Reshaping a minibinder against aminoglycoside phosphotransferase

The starting design was a helical minibinder of 94 residues that laid its first two helices against a largely helical patch of aminoglycoside phosphotransferase. Every structure and binding outcome here was computed, not measured.

Target sequence: MAFLDWDLAGPGRRIEDVAFAGWHWSALGGEADPAELARRCRLLCDAYEVAAPGVSLPRGDLVAVMLDQLDGTWRGIEAGADRDEPGMRRLRAAGAVDTVRGWHGWLRRHRATVEAALAAT

Starting design: KISKKDKEMVEVSFMFMFRSLDRYGDFEEGLKILKEVFKQLGISPEILEEVESYFKNAIAKSKSSSSSSSVSKKNKKKIKKSIKKLKKKIIKKL

In silico complex, binder last:
Amino acid sequence: MAFLDWDLAGPGRRIEDVAFAGWHWSALGGEADPAELARRCRLLCDAYEVAAPGVSLPRGDLVAVMLDQLDGTWRGIEAGADRDEPGMRRLRAAGAVDTVRGWHGWLRRHRATVEAALAAT
Amino acid sequence: KISKKDKEMVEVSFMFMFRSLDRYGDFEEGLKILKEVFKQLGISPEILEEVESYFKNAIAKSKSSSSSSSVSKKNKKKIKKSIKKLKKKIIKKL
């Protein structure tokens, strides 16, 4: 399931790509498994570092980046819907603001667990 | 047969083709990332070769059809649609 059009994302830092992929394709919230989120993010970080020699991703920043992206996402939907943007109004009507805020809250509550799993050897 | 969770990871690996195109105007970094994800997930060599061949041919066609290294916005949009079709085809094979 994808709420946002991936094609509209502009260029950014590599860690932002991993963060976006991590929460976009993961079932955050309720029954979600923090260890599975960490597994997916580690796999993506490893793949990035193999693909880009000399790059060392700041994995310790990953959850903070995800939280910023989630916060910006629901605020962006709210602001766009307030401006009567048709796509944003449809997203708000479908409950996307509440859904993304829920994912943000879940990730904030589980931050230490996810960060510990990312750091584990 | 790969799990639903791993199919989602295969699907997400195509995202890096879009990022590579937007960031560099080519597929080189994105393809390396995708190949590594496929290898770590144990995707069959036949499927990996199909995807790799597609993007290597796309790179070759891009260079031969243009005297500049840049890709227009219109061509990027067509290429992204083609990537989405390939993604759907590959996911069905998994």
């Amino acid at each position: 399931m994808a709420f946002l059009d991936w094609d509209l994302a502009g260029p950014g830092r590599r860690i932002e790509d991993v963060a976006f992929a991590g929460w976009h394709w993961s079932a955050l919230g309720g029954e979600a498994d923090p260890a599975e989120l960490a597994r997916r993010c580690r796999l993506l970080c490893d793949a990035y570092e193999v693909a880009a020699p000399g790059v060392s991703l700041p994995r310790g920043d990953l959850v903070a980046v995800m939280l910023d992206q989630l916060d910006g996402t629901w605020r962006g939907i709210e602001a766009g819907a307030d401006r009567d943007e048709p796509g944003m109004r449809r997203l708000r009507a479908a409950g996307a603001v509440d859904t993304v805020r829920g994912w943000h809250g879940w990730l904030r509550r589980h931050r230490a667990t996810v960060e510990a799993a990312l750091a584990a050897t | 047969k790969i799990s639903k969770k791993d199919k989602e990871m295969v699907e997400v690996s195509f995202m890096f083709m879009f990022r590579s195109l937007d960031r560099y105007g080519d597929f080189e970094e994105g393809l390396k990332i995708l190949k590594e994800v496929f290898k770590q997930l144990g995707i069959s060599p036949e499927i990996l070769e199909e995807v790799e061949s597609y993007f290597k041919n796309a790179i070759a066609k891009s260079k031969s059809s243009s005297s500049s290294s840049s890709v227009s916005k219109k061509n990027k949009k067509k290429i992204k649609k083609s990537i989405k079709k390939l993604k759907k085809k590959i996911i069905k094979k998994l």

On binder helix 1, M9, V12, M15 and F16 covered a mostly nonpolar surface that included target A21, W25, L43, L44 and Y48. Salt bridges flanked it, joining binder D6 and E8 to target R39 and R40, and binder R19 and R23 to target D17. Helix 2 ran alongside, over target L43, A47 and A51.

The first trial made Y24W and K32A. Binder Y24 had hydrogen-bonded to target R14, and K32 had rested on target A51. With both applied, predicted binding was about maintained, and the start remained the running best. W24 found no steady partner while A32 kept its contact, suggesting that the hydrogen bond and the long lysine were dispensable.

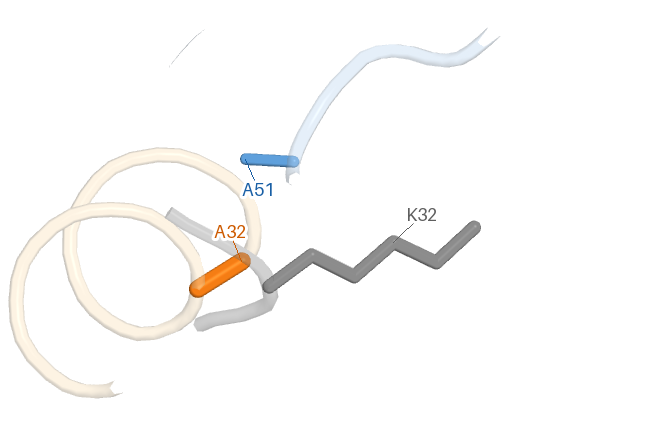
Binder K32A beside target A51, with the old side chain gray, the new one orange and the target blue. Here and below, any dashes link polar atoms that lie close in one sampled model; some don't hold up in repeat predictions, and the text doesn't count them.

Next came V12S and M15I. The valine had touched target A21, W25 and L44, and the methionine target D17 and A21. Predicted affinity improved, and the pair became the running best. S12 hydrogen-bonded to the backbone of target A21, while I15 lay against target W6, F20 and A21. A smaller residue beside a branched one may have seated the helix better, since binder F16 also reached target V18.

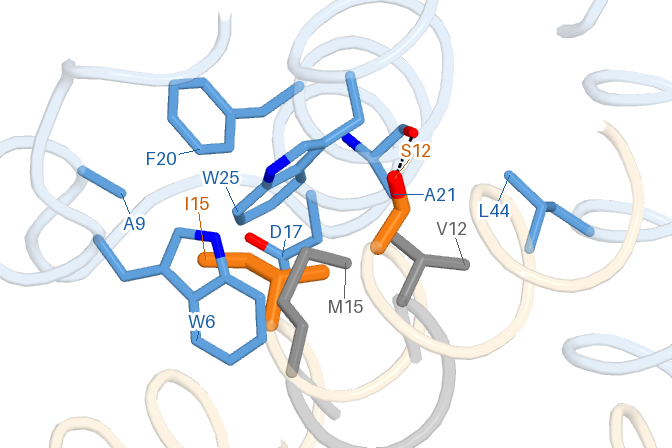
M15I and V12S among target W6, F20, A21 and W25.

The third trial combined E8Q, at the salt bridge to target R40, with K63H, at a helix 3 position lacking steady target contact. These edits probably made little difference to modelled binding and were not kept. Q8 hydrogen-bonded to the same arginine, apparently an adequate substitute, and H63 remained unengaged.

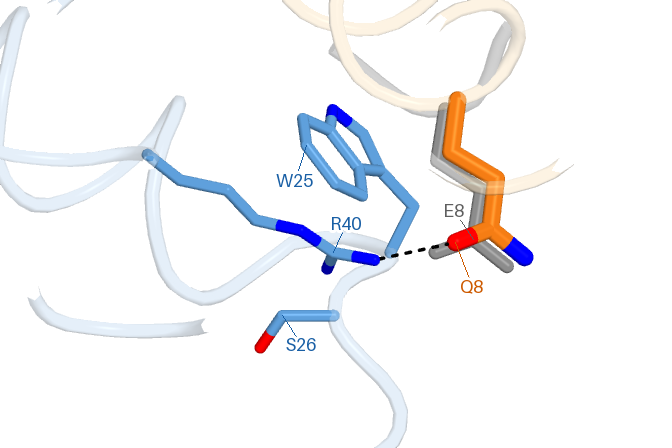
E8Q near target W25, S26 and R40.

F14M and E36M replaced a binder phenylalanine lying on target W6 and a glutamate lying on target A47 and V50. They left a much weaker predicted binder. M36 added target A51, but M14 held nothing steadily, the binder shifted, and its D6 salt bridge broke. The aromatic ring may have helped to orient helix 1.

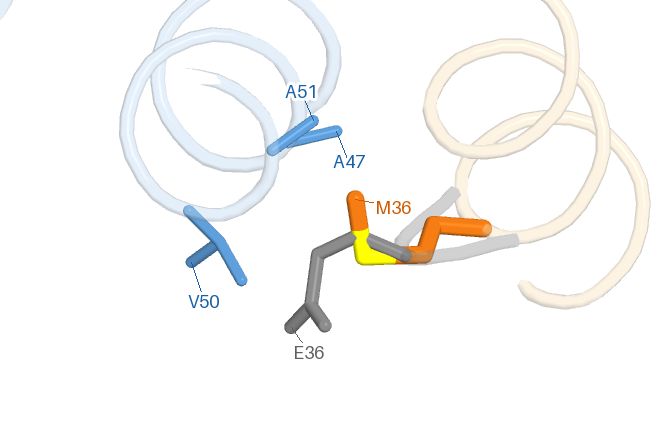
Binder E36M against target A47, V50 and A51.

E11D shortened a side chain touching target W25, and F16G removed a ring set among target D17, V18, L44 and Y48. With these applied, predicted binding fell sharply. The binder could no longer be placed reliably. Glycine would be expected to leave a cavity and loosen the helix, although E11D may have contributed.

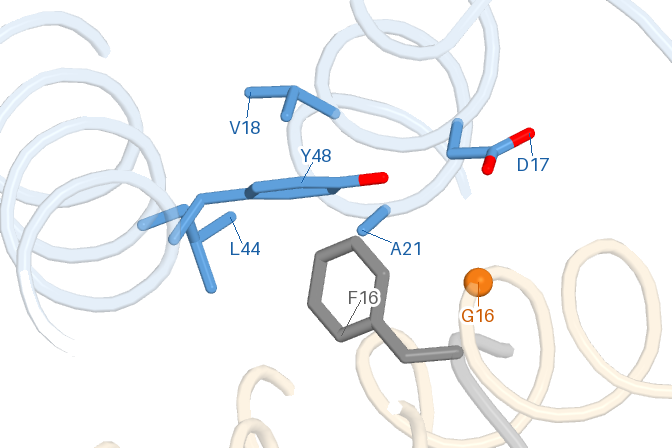
F16G, laid onto the earlier design's pose, among target D17, V18, L44 and Y48.

The sixth trial made M9D and Y24Q. The methionine had lain across target R40, L43 and L44, and the tyrosine had bonded to target R14. Computed affinity declined steeply from the running best, and no dependable arrangement emerged. Pressing a carboxylate against two leucines was a plausible cause.

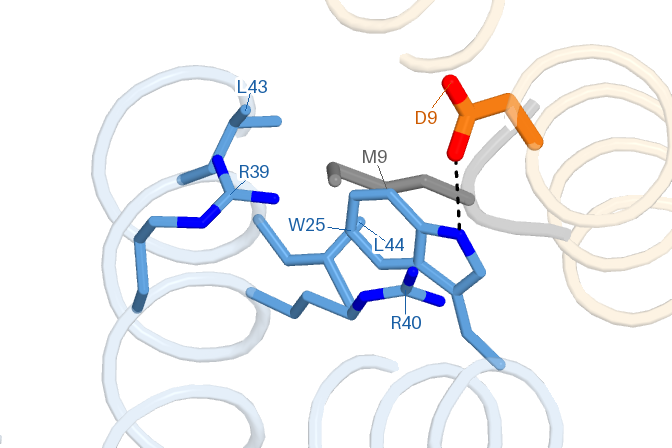
M9D near target R40, L43 and L44.

M9Q changed the same methionine, alongside R23L, whose arginine had bound target D17 and the backbone of target G12. The pair greatly impaired modelled binding. Q9 hydrogen-bonded to the backbone of target R40 but lost target L44, and L23 only grazed target P11. Both nonpolar cover and a polar anchor were lost, and either could have mattered.

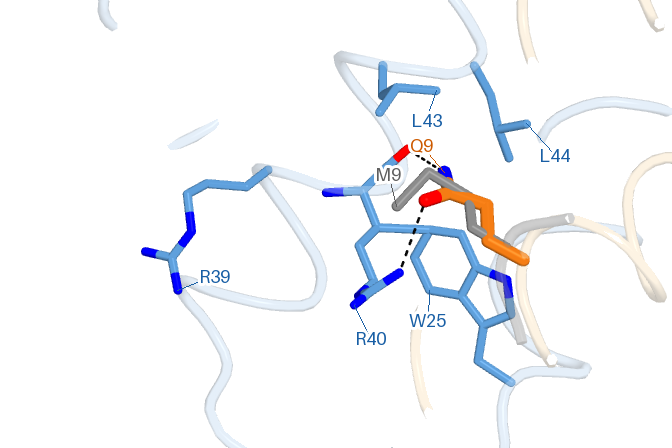
M9Q beside target R40, L43 and L44.

E8M and K32Q altered the partners of target R40 and A51, respectively. They left a far weaker predicted binder. Q32 kept its contact, but M8 merely brushed target H24 and W25, and binder D6 parted from target R39. Since glutamine had been tolerated, position 8 seemed to need a polar group.

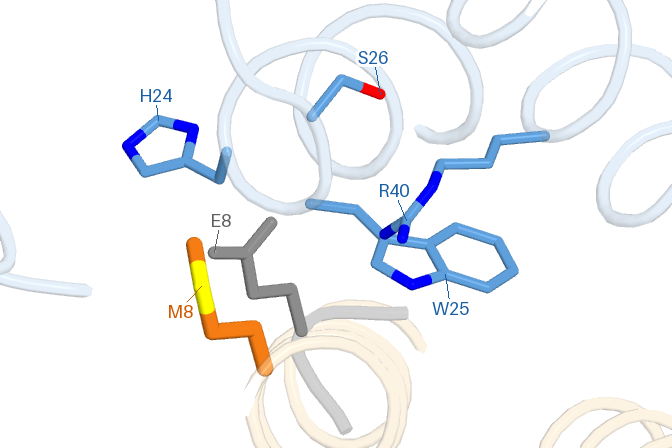
E8M near target H24, W25 and R40.

The ninth trial paired F14S, at the ring touching target W6, with V37I, at a valine touching target L43. With both applied, expected binding was greatly reduced. No reliable placement remained to explain why, although loss of the ring was again a suspect.

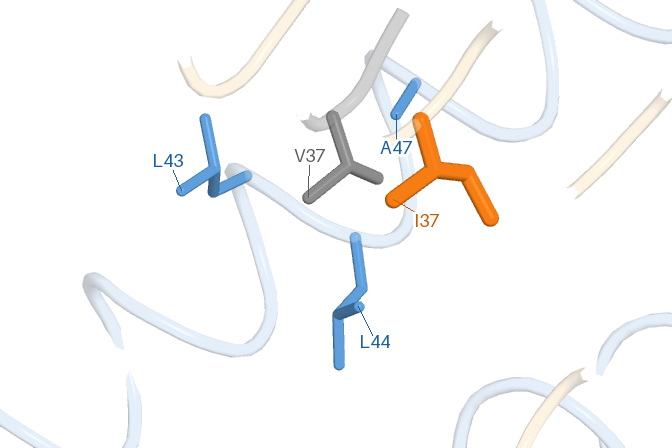
V37I beside target L43, L44 and A47.

M9Y and I15Y put tyrosines at positions facing target R40, L43 and L44, and target W6, F20 and A21. Predicted affinity scarcely departed from the running best, which stood. Y9 kept its neighbours and hydrogen-bonded to the backbone of target L43, while Y15 met target D17, F20, A21 and W25. Both sites apparently had room for a ring.

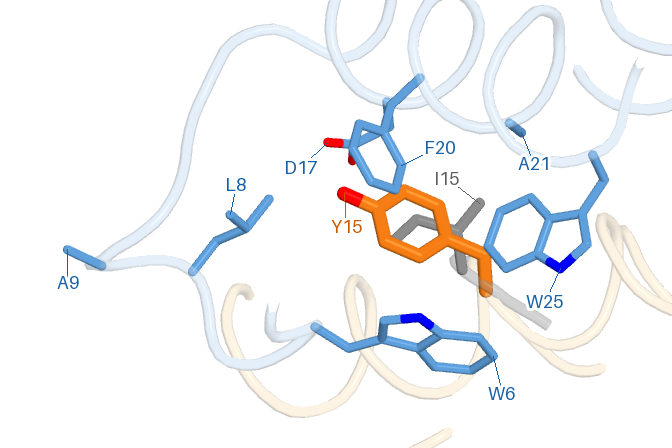
I15Y among target D17, F20, A21 and W25.

E8Q returned at the bridge to target R40, now with E29L, whose glutamate had paired with target R14 and hydrogen-bonded to target Y48. The edits improved modelled binding and were carried forward. Q8 again bonded to the arginine, and L29 settled on target Y48 and A51. Because E8Q had appeared neutral earlier, the gain probably came from leucine suiting this nonpolar patch.

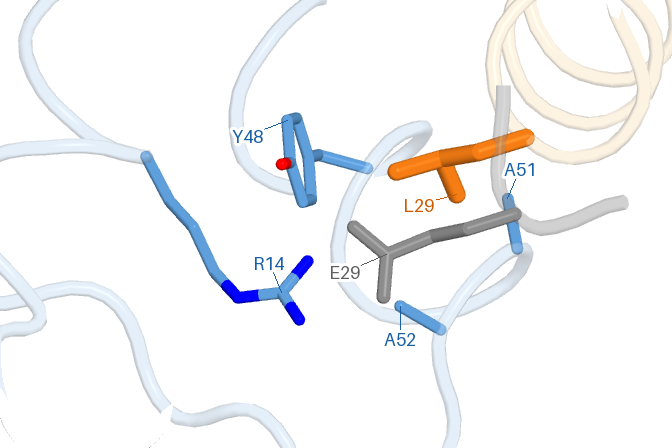
E29L near target R14, Y48 and A51.

The twelfth trial made K5E, where lysine touched target E36, and M9I, where methionine now spanned target R39, R40, L43 and L44. These left a stronger predicted binder, the new running best. E5 still touched target E36, I9 touched target R40 and L43, and binder L41 regained target L43. Isoleucine may have fitted more snugly, or glutamate may have suited the nearby target arginines.

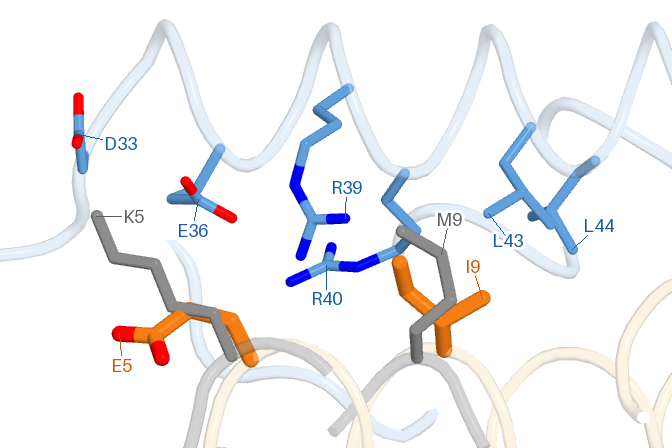
M9I and K5E beside target E36, R39, R40 and L43.

E5V and I9L revisited those positions, facing target E36, R40 and L43. With them applied, predicted binding was reduced. V5 kept its contact and L9 added target L44, but binder F14 lost target W25, on which it had come to rest. Side-chain shape, or the lost charge, may have outweighed the added packing.

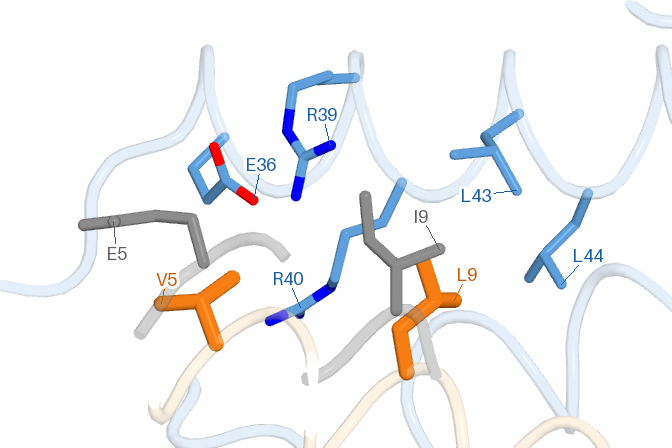
I9L and E5V near target E36, R40, L43 and L44.

F14I and Y24E replaced the ring on target W25 and a tyrosine that by now only skimmed target R14. Computed affinity fell far below the running best. Neither new residue made steady contact, and binder F16 lost target L44. Nonpolar character alone seemed insufficient at position 14.

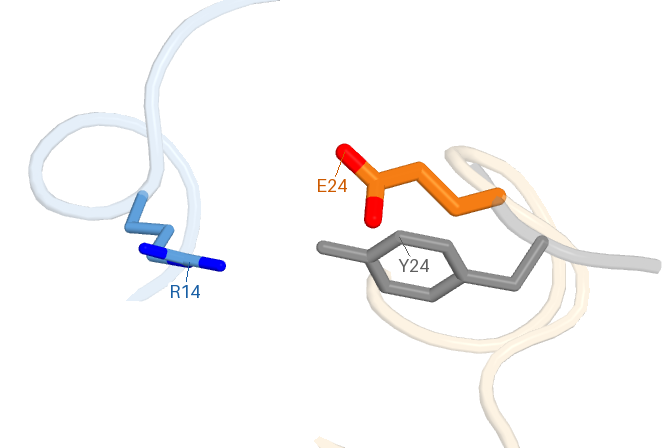
Y24E near target R14.

F14R changed that same ring, together with R19K at a salt bridge to target D17. The pair severely impaired modelled binding. K19 kept the bridge, but R14 found no stable partner, and the binder shifted, losing contacts at E5, D6 and I9. This again pointed toward the phenylalanine without clearing R19K.

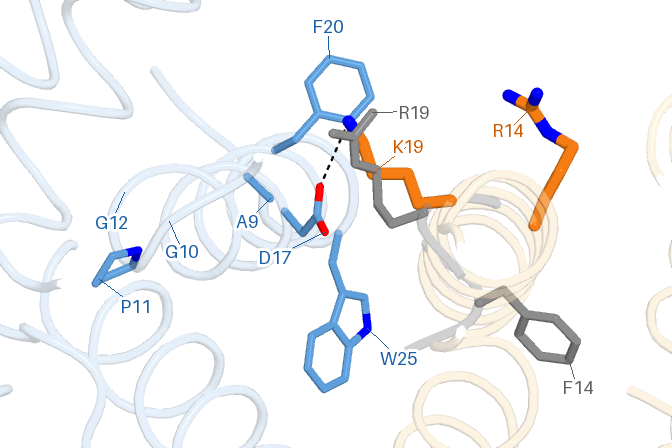
R19K and F14R among target D17, F20 and W25.

Q8E and D22T edited a glutamine now resting on target S26 and an aspartate close to the like-charged target D7. They left a much weaker predicted binder. E8 regained its bridge to target R40 and T22 made no steady contact, but the binder moved, S12 lost its backbone hydrogen bond, and E11 and F14 left target W25. The contacts did not explain why two seemingly favourable edits displaced it.

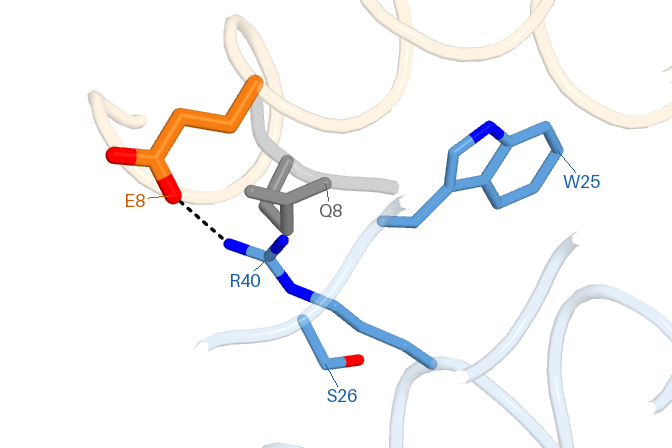
Q8E beside target W25, S26 and R40.

The overall best came from the twelfth trial. It carried K5E, E8Q, M9I, V12S, M15I and E29L, and was predicted to bind far better than the start, with a confidently modelled interface.

Final design: KISKEDKQIVESSFIFMFRSLDRYGDFELGLKILKEVFKQLGISPEILEEVESYFKNAIAKSKSSSSSSSVSKKNKKKIKKSIKKLKKKIIKKL

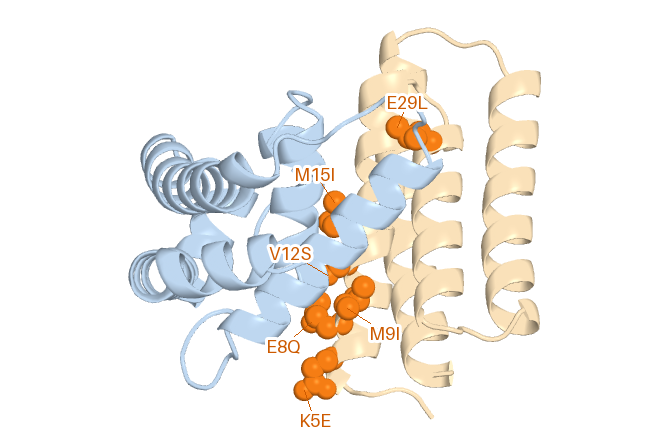
The final complex, with the target pale blue, the binder pale orange and side chains that differ from the start as orange spheres.

Against this target, the predictions favoured a nonpolar core on binder helix 1: I9 on target L43, I15 on target F20 and A21, F16 against target L44 and Y48, and F14 on target W25. Within it they favoured a small S12 bonding to the backbone of target A21, and beside it a leucine at position 29 over target A51. The favoured rim stayed polar, with Q8 retained, D6 meeting target R39, and R19 and R23 meeting target D17. They disfavoured replacing F14, stripping the F16 side chain, placing aspartate or glutamine at position 9, and making position 8 or 23 nonpolar, although each lesson rested on paired edits. An added salt bridge was no assurance of better predicted binding when helix 1 lost its seating.